Scientist: The target is UPF0102 protein COCCU_08905 from Corynebacterium occultum.

Target sequence: MGDQHNRRVMLGKQGEAYTADFYRERGAEIIGRNISYPIGEIDIIAREPDGTCVFIEVKTRSTLDFGGAESVTPAKRRRIRAAAARWLGERSGPAKAGVNIRFDVMLLVSNQQGGFHIDLIEGI

Starting minibinder sequence: NEAVAVLSVSTLRYRGKTYRIVLSKLSDGRIRVRMEDVATGEAREADMPSKADFFRTIYRLLR

Computed backbone of the complex, before any changes:
Amino acid sequence: MGDQHNRRVMLGKQGEAYTADFYRERGAEIIGRNISYPIGEIDIIAREPDGTCVFIEVKTRSTLDFGGAESVTPAKRRRIRAAAARWLGERSGPAKAGVNIRFDVMLLVSNQQGGFHIDLIEGI
Amino acid sequence: NEAVAVLSVSTLRYRGKTYRIVLSKLSDGRIRVRMEDVATGEAREADMPSKADFFRTIYRLLR
Repeated sequence: MGDQHNRRVMLGKQGEAYTADFYRERGAEIIGRNISYPIGEIDIIAREPDGTCVFIEVKTRSTLDFGGAESVTPAKRRRIRAAAARWLGERSGPAKAGVNIRFDVMLLVSNQQGGFHIDLIEGI
Repeated sequence: NEAVAVLSVSTLRYRGKTYRIVLSKLSDGRIRVRMEDVATGEAREADMPSKADFFRTIYRLLR
């Protein structure tokens, strides 16, 4: 009876791996994964070829319980932004003026046809 | 190369467009990806060695 828990963990790991592959194919370098602070978490950090640092939330679900678009809650947005600020502060010596940042969401909802509903939301 | 089974049906929403994506197993063991723009009906295809290439193949079909 731990199979549903194990399936959720594996689905989440699969979704993160898929997301990393998508960004790599777009030319990004994965520079961080599973960054956790008391104030928030970041699933993936990617640097795009133009230097933009993208903080990515990967959300995986097994069903669409609500019709319409899935979105990240305001509280979750605040947490990822706080974590990103913390992460940037730890890496910079001098202020990194001019560094472009972006926050993206990859939503993956498994379906009953062996596939996913996939929604990549850039610039939340 | 002949499709022997549908492996999955997915949807992708990306940059304002919606795509229907069908993976089919081919007789030679490869996987065919068919990606159709739902609004226009235009479709593109590529064959890939395994499901591990899914997002790489999808991005290639998007560009």

Colleague: Every structure and every effect on binding here comes from computation rather than measurement.

Scientist: What happens when the binder gets T11L+L12S+Y14F+L62F?

Colleague: A large predicted loss. In the starting design, the binder's first strand pairs with a target strand. Its Thr11 hydrogen-bonds to target His117, Leu12 rests on Ile118, and Tyr14 meets Phe22, Leu120 and Arg26. Leu62, on the binder's helix, also touches Phe22. The variant has no reliable placement, so no single edit can be blamed.

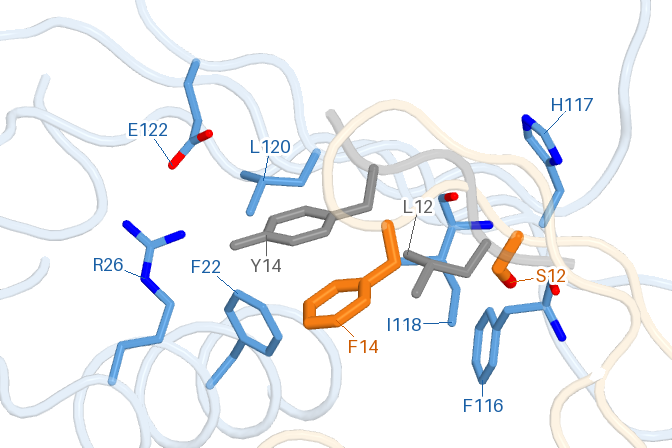
Y14F and L12S overlaid on the earlier pose near target Phe22, Arg26 and Ile118, with old side chains gray, new ones orange and target residues blue. The close-ups each come from a single predicted structure, whose polar contacts are dashed; the text follows the consensus of the predictions, so the two can differ.

Scientist: What about F55V, in the binder's helix?

Colleague: It is predicted to bind more tightly. Valine keeps phenylalanine's contacts with target Tyr18 and Phe22 and adds Asp21, while binder Phe54 gains contact with Tyr18. In this setting, the smaller side chain may let the helix settle differently. This becomes the reference.

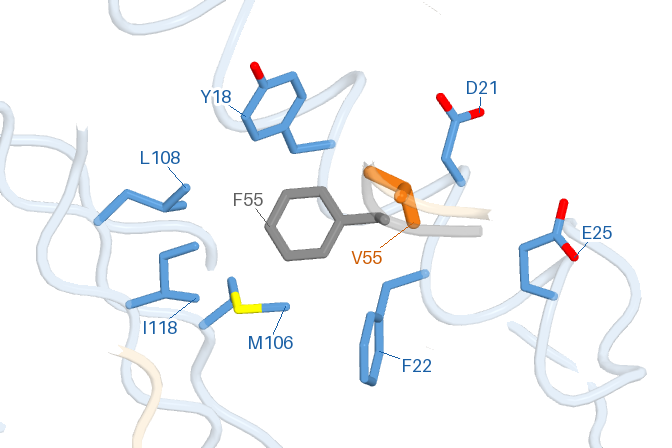
F55V near target Tyr18, Asp21 and Phe22.

Scientist: And S10N, on the first strand?

Colleague: That is predicted to be neutral. Both polar side chains hydrogen-bond to the backbone of target Phe116, while packing moves from Phe116 to Gly115. The preserved bond may explain the tolerance. The reference keeps serine.

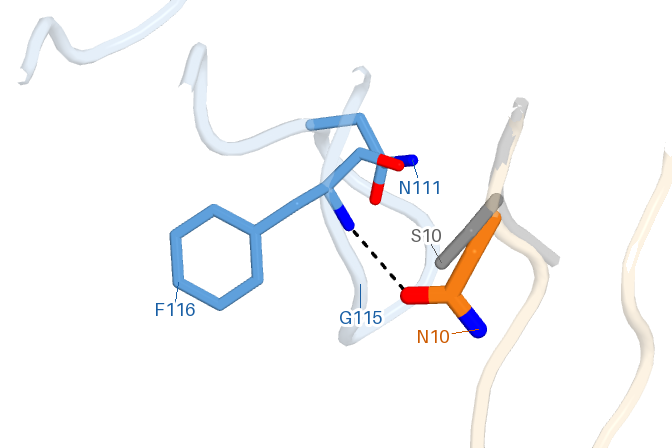
S10N beside target Gly115 and Phe116.

Scientist: How does V9K+S10E+Y59D+L61V fare?

Colleague: It is strongly disfavored by the calculation. Binder Val9 made backbone bonds to target Asn111 and Gln113, and Ser10 bonded to Phe116. On the helix, Tyr59 lay against Glu25 and Arg26, while Leu61 had no steady contact. Three new charges may be hard to accommodate, but there is no trustworthy pose to inspect.

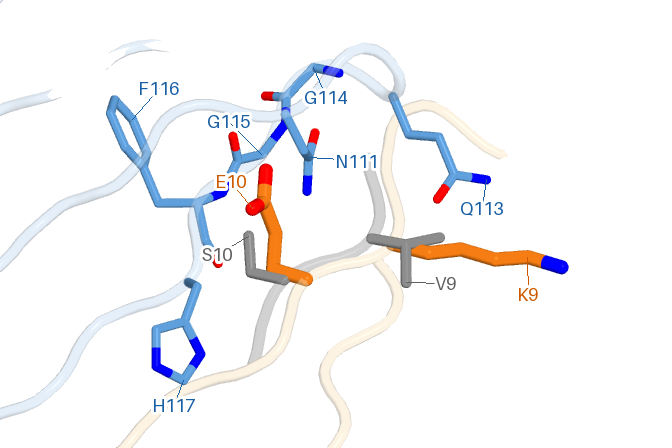
S10E and V9K overlaid on the earlier pose beside target Asn111, Gln113 and Phe116.

Scientist: What does S10N+V38L+V55F+I58L do?

Colleague: It gives a better predicted binder, and the new reference. The restored Phe55 touches target Tyr18 and Phe22 and now reaches Met106, Leu108 and Ile118, a hydrophobic patch suited to its ring. Nearby Leu58 grazes Phe22 and Ile118, Asn10 keeps the bond to Phe116, and loop residue 38 stays off the interface. Binder Lys51 gains a backbone hydrogen bond to Tyr18, and Arg56 switches its salt bridge from Glu25 to Asp21.

Scientist: So which residue suits position 55?

Colleague: It seems to depend on context. Phenylalanine reaches further here than in the starting design, perhaps helped by Leu58, but no edit can take sole credit.

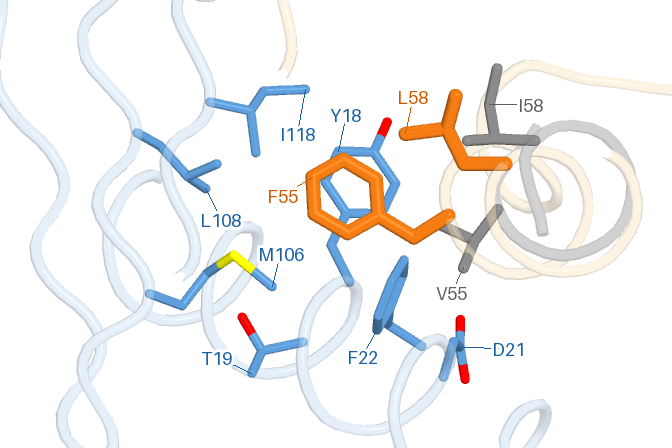
V55F and I58L near target Tyr18, Phe22, Met106, Leu108 and Ile118.

Scientist: What comes of L58A?

Colleague: No appreciable predicted change. Alanine gives up leucine's light contact with target Phe22 and Ile118, suggesting that this contact contributes little directly. Leu58 stays.

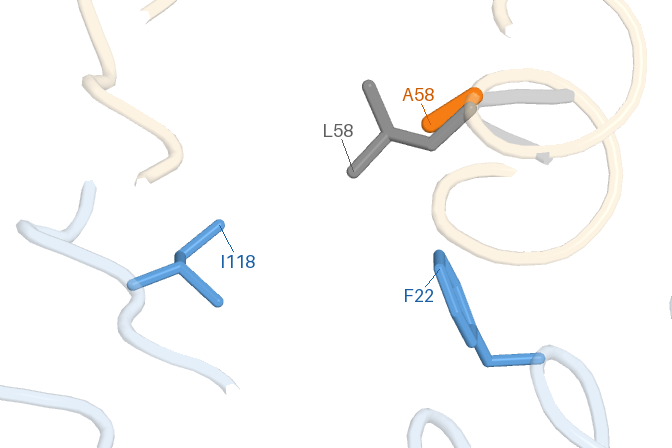
L58A near target Phe22 and Ile118.

Scientist: How about R13Y+Y14N+F55L+R60K?

Colleague: It is predicted to bind far more weakly. The edits change the binder's strand-pairing Arg13, remove the rings of Tyr14 and Phe55 that flank target Phe22, and alter Arg60, the helix residue bridged to Glu25. Lost aromatic packing is a plausible cause, though the variant cannot be placed with confidence.

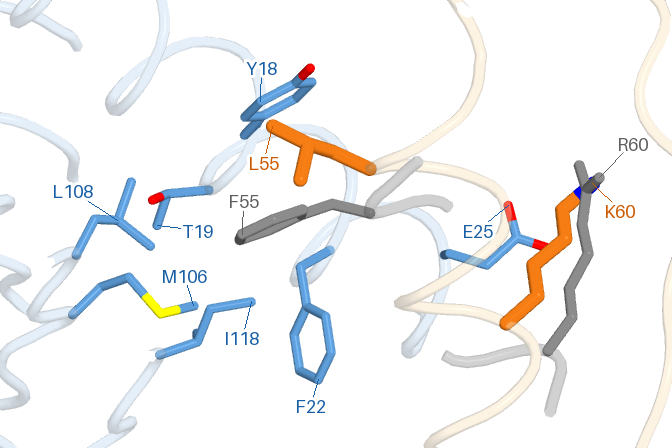
F55L and R60K overlaid on the earlier pose near target Tyr18, Phe22 and Glu25.

Scientist: And a round with S8D+R30I+Y59F+R63Q?

Colleague: A predicted loss. Glutamine at the binder's end drops Arg63's salt bridge to target Glu25. Phe59 keeps tyrosine's packing on Phe22, Glu25 and Arg26, strand residue Asp8 touches Gly115 as well as Gly114, and position 30, on the third strand, makes no steady contact. Binder Lys51 and Phe54 also lose Tyr18. The missing charge pair may matter, but it isn't isolated.

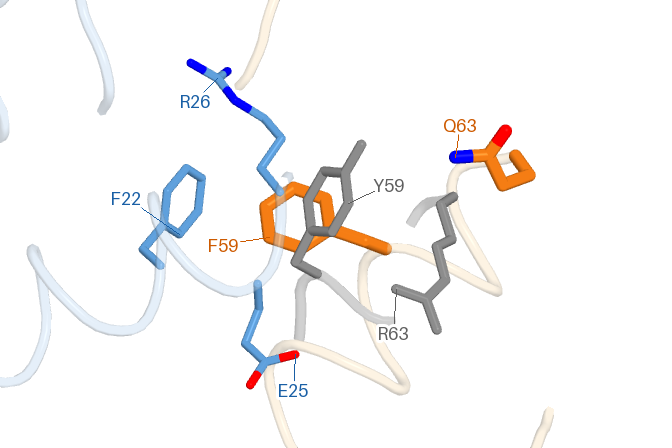
Y59F and R63Q near target Phe22, Glu25 and Arg26.

Scientist: What does Y59N do alone?

Colleague: It is predicted to be strongly deleterious. Asparagine still touches target Phe22 and Glu25, and even hydrogen-bonds to the Phe22 backbone, but loses Arg26. Binder Lys51 and Phe54 let go of Tyr18, and Phe55 loses Met106. Tyrosine's broad ring probably helps seat the whole helix, which a new hydrogen bond doesn't make up for.

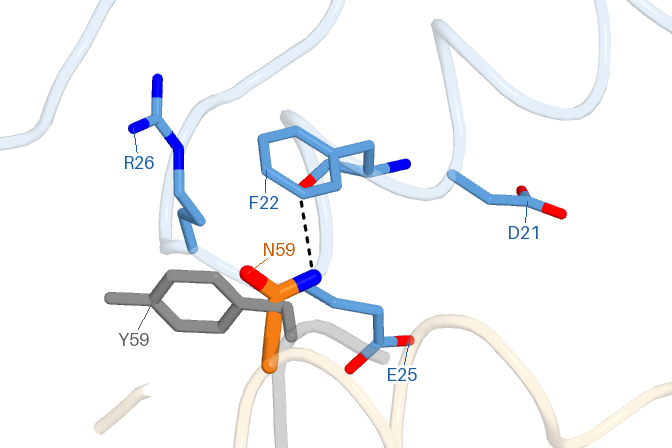
Y59N beside target Phe22, Glu25 and Arg26.

Scientist: What is the result for L7Y+R56E+Y59W+R60Y?

Colleague: A much poorer predicted binder. Position 7, on the first strand, only brushes the target either way. Trp59 retains tyrosine's packing partners, but the Tyr18 contacts of binder Lys51 and Phe54 disappear. The salt bridges from Arg56 to target Asp21 and Arg60 to Glu25 are gone too, and Glu56 sits near the like-charged Glu25. This acidic surface probably prefers positive partners, though tryptophan's bulk could also contribute.

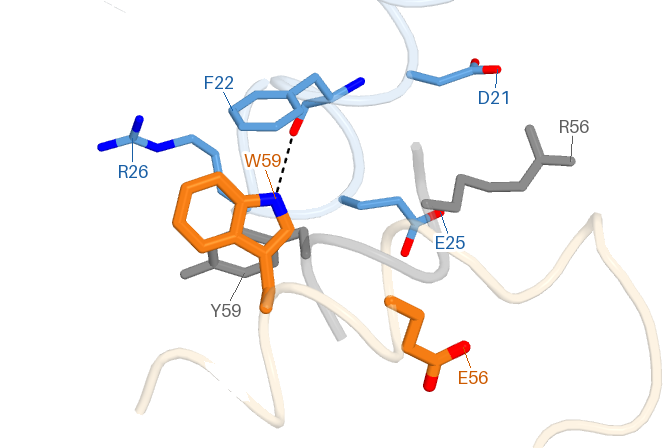
Y59W and R56E near target Asp21, Phe22, Glu25 and Arg26.

Scientist: What about R13N?

Colleague: The calculation finds it neutral. Like arginine, asparagine pairs through its backbone with target Ile118 and Leu120 and touches Asp119. Those bonds need no particular side chain, which likely explains the tolerance. Arg13 remains.

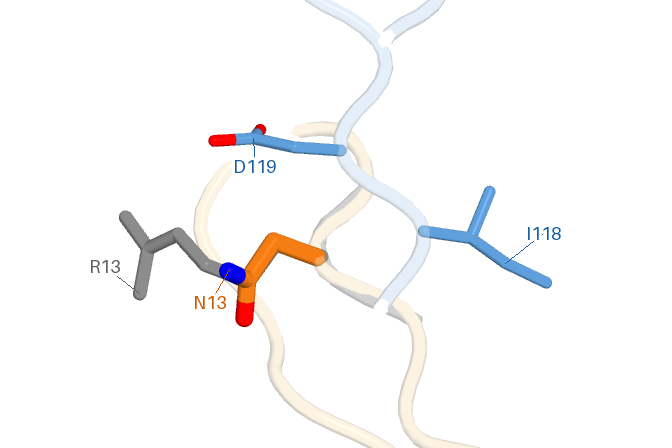
R13N beside target Ile118 and Asp119.

Scientist: And V9Y+L12V+F54M+F55L?

Colleague: The calculation strongly disfavors it. Binder Val9 sat by target Gln113 and Leu12 on Ile118, while both phenylalanines met Tyr18. Changing strand and helix packing together may spoil the fit, but no dependable pose emerges to show how.

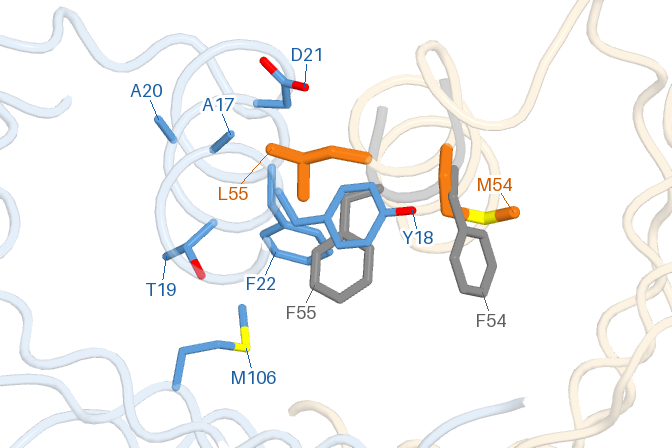
F55L and F54M overlaid on the earlier pose near target Tyr18, Phe22 and Met106.

Scientist: How does Y14F do by itself?

Colleague: Predicted binding is essentially unchanged. The ring still lies against target Phe22 and Leu120, and only the hydrogen bond to Arg26 goes. The hydroxyl therefore seems dispensable, and this edit alone is unlikely to explain the first round. The reference keeps Tyr14.

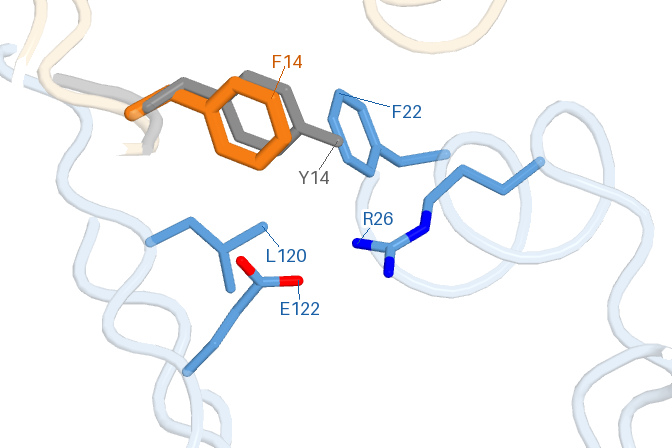
Y14F near target Phe22, Arg26 and Leu120.

Scientist: What happens with L7V+V9F+R15K+K51P?

Colleague: It is predicted to bind much more weakly, and the pose shifts. Binder residue 9 loses its backbone bonds to target Asn111 and Gln113 and merely grazes Asp119, while residue 7 loses its faint contact. Lys15, in the loop after the strand, lacks arginine's salt bridge to Glu122, and Pro51 lacks the bond to Tyr18. Proline cannot donate a backbone hydrogen bond, but any of these edits could be behind the shift.

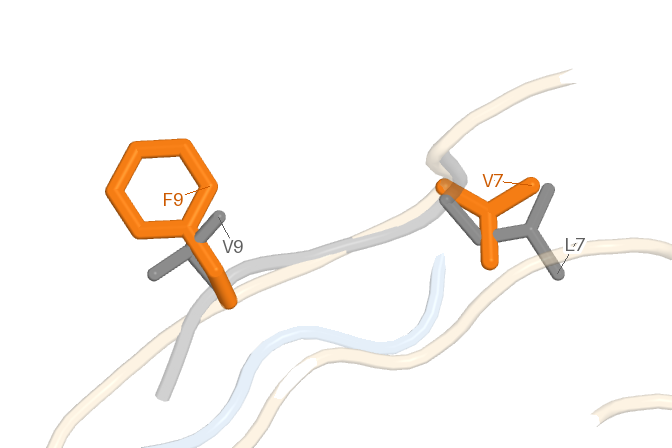
V9F and L7V with the old binder overlaid on the new pose, where no target residue is close enough to draw.

Scientist: And N1Q+N10S+S24T+R30T?

Colleague: Neither a predicted gain nor a loss. Binder positions 1, 24 and 30, at the chain's start and on the second and third strands, have no steady target contact. Ser10 bonds to the backbone of target Phe116 as asparagine does, echoing the earlier swap. The reference stands.

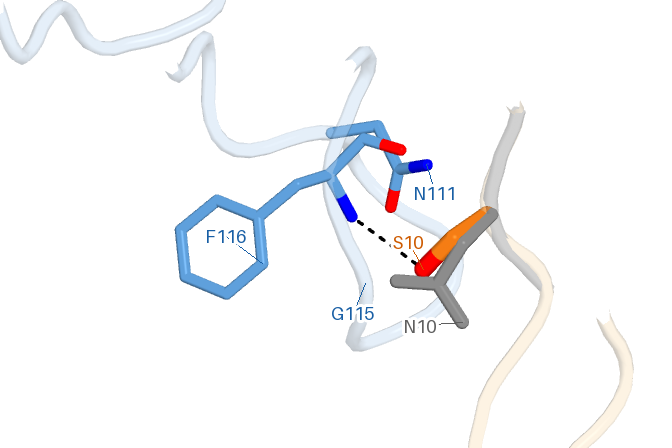
N10S beside target Gly115 and Phe116.

Scientist: What does Y59D do on its own?

Colleague: It brings a large predicted loss. Aspartate stays by target Glu25 and Arg26 but loses Phe22, and the same Tyr18 and Met106 contacts vanish as with asparagine. A negative charge near Glu25 may hurt, but uncharged asparagine also fares badly, so the missing ring is the likelier common cause.

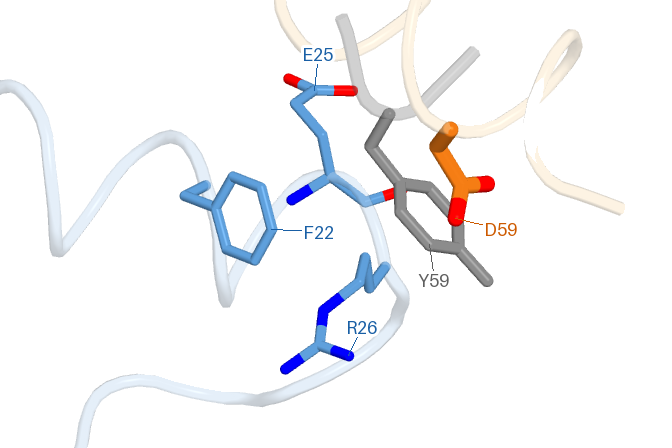
Y59D near target Phe22, Glu25 and Arg26.

Scientist: How does L7P+S8A+K51L+L58F turn out?

Colleague: It is predicted to be highly deleterious. Binder Pro7 and Ala8 only skim the target loop around Gln113, where Ser8 rested on Gly114, and Val9 loses its bonds to Asn111 and Gln113. Leu51 trades the bond to Tyr18 for contact with target Arg7 and Met10, while Phe58 packs more fully on Phe22 and Ile118. Proline may distort the strand, outweighing the added packing, though that isn't tested alone.

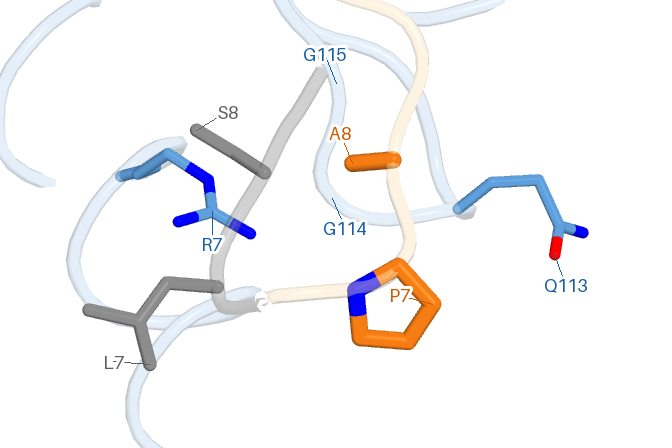
S8A and L7P near target Gln113, Gly114 and Gly115, with the old binder overlaid on the new pose.

Scientist: Which design is best overall?

Colleague: The reference from round five, which differs from the start by S10N+V38L+I58L. It is predicted to bind far more tightly than the start, with a confidently modelled interface. Since swaps at 10 and 58 are individually neutral and 38 has no steady target contact, the contacts don't fully explain the gain.

Its sequence is: NEAVAVLSVNTLRYRGKTYRIVLSKLSDGRIRVRMEDLATGEAREADMPSKADFFRTLYRLLR

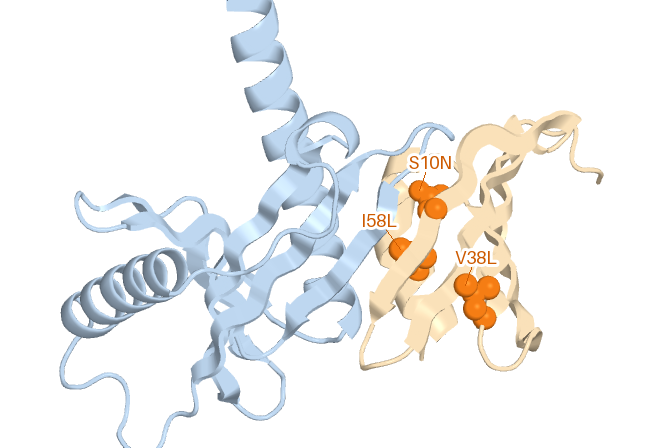
The final complex, with the target pale blue, the binder pale orange and side chains that differ from the start as orange spheres.

Scientist: So what does this target want from a binder?

Colleague: The predictions favor a strand and a helix working together. Binder residues 9, 11 and 13 supply backbone bonds along the target from Asn111 to Leu120. Position 10 takes serine or asparagine, 13 can do without its charge, and 14 accepts tyrosine or phenylalanine against target Phe22 and Leu120.

On the helix, the clearest preference is for tyrosine at 59 over small polar residues. Position 55 suits a hydrophobic side chain against target Tyr18 and Phe22, its best size depending on context, with binder Leu12, Phe54 and Leu62 adding nonpolar packing. Arginines at 56, 60 and 63 complement target Asp21 and Glu25, and Arg15 pairs with Glu122, though none of these is tested alone.

Avoid asparagine or aspartate at 59. On weaker evidence from combined edits, the predictions also disfavor stripping the helix of positive charge, proline at 7 or 51, and bulky or charged residues at 9.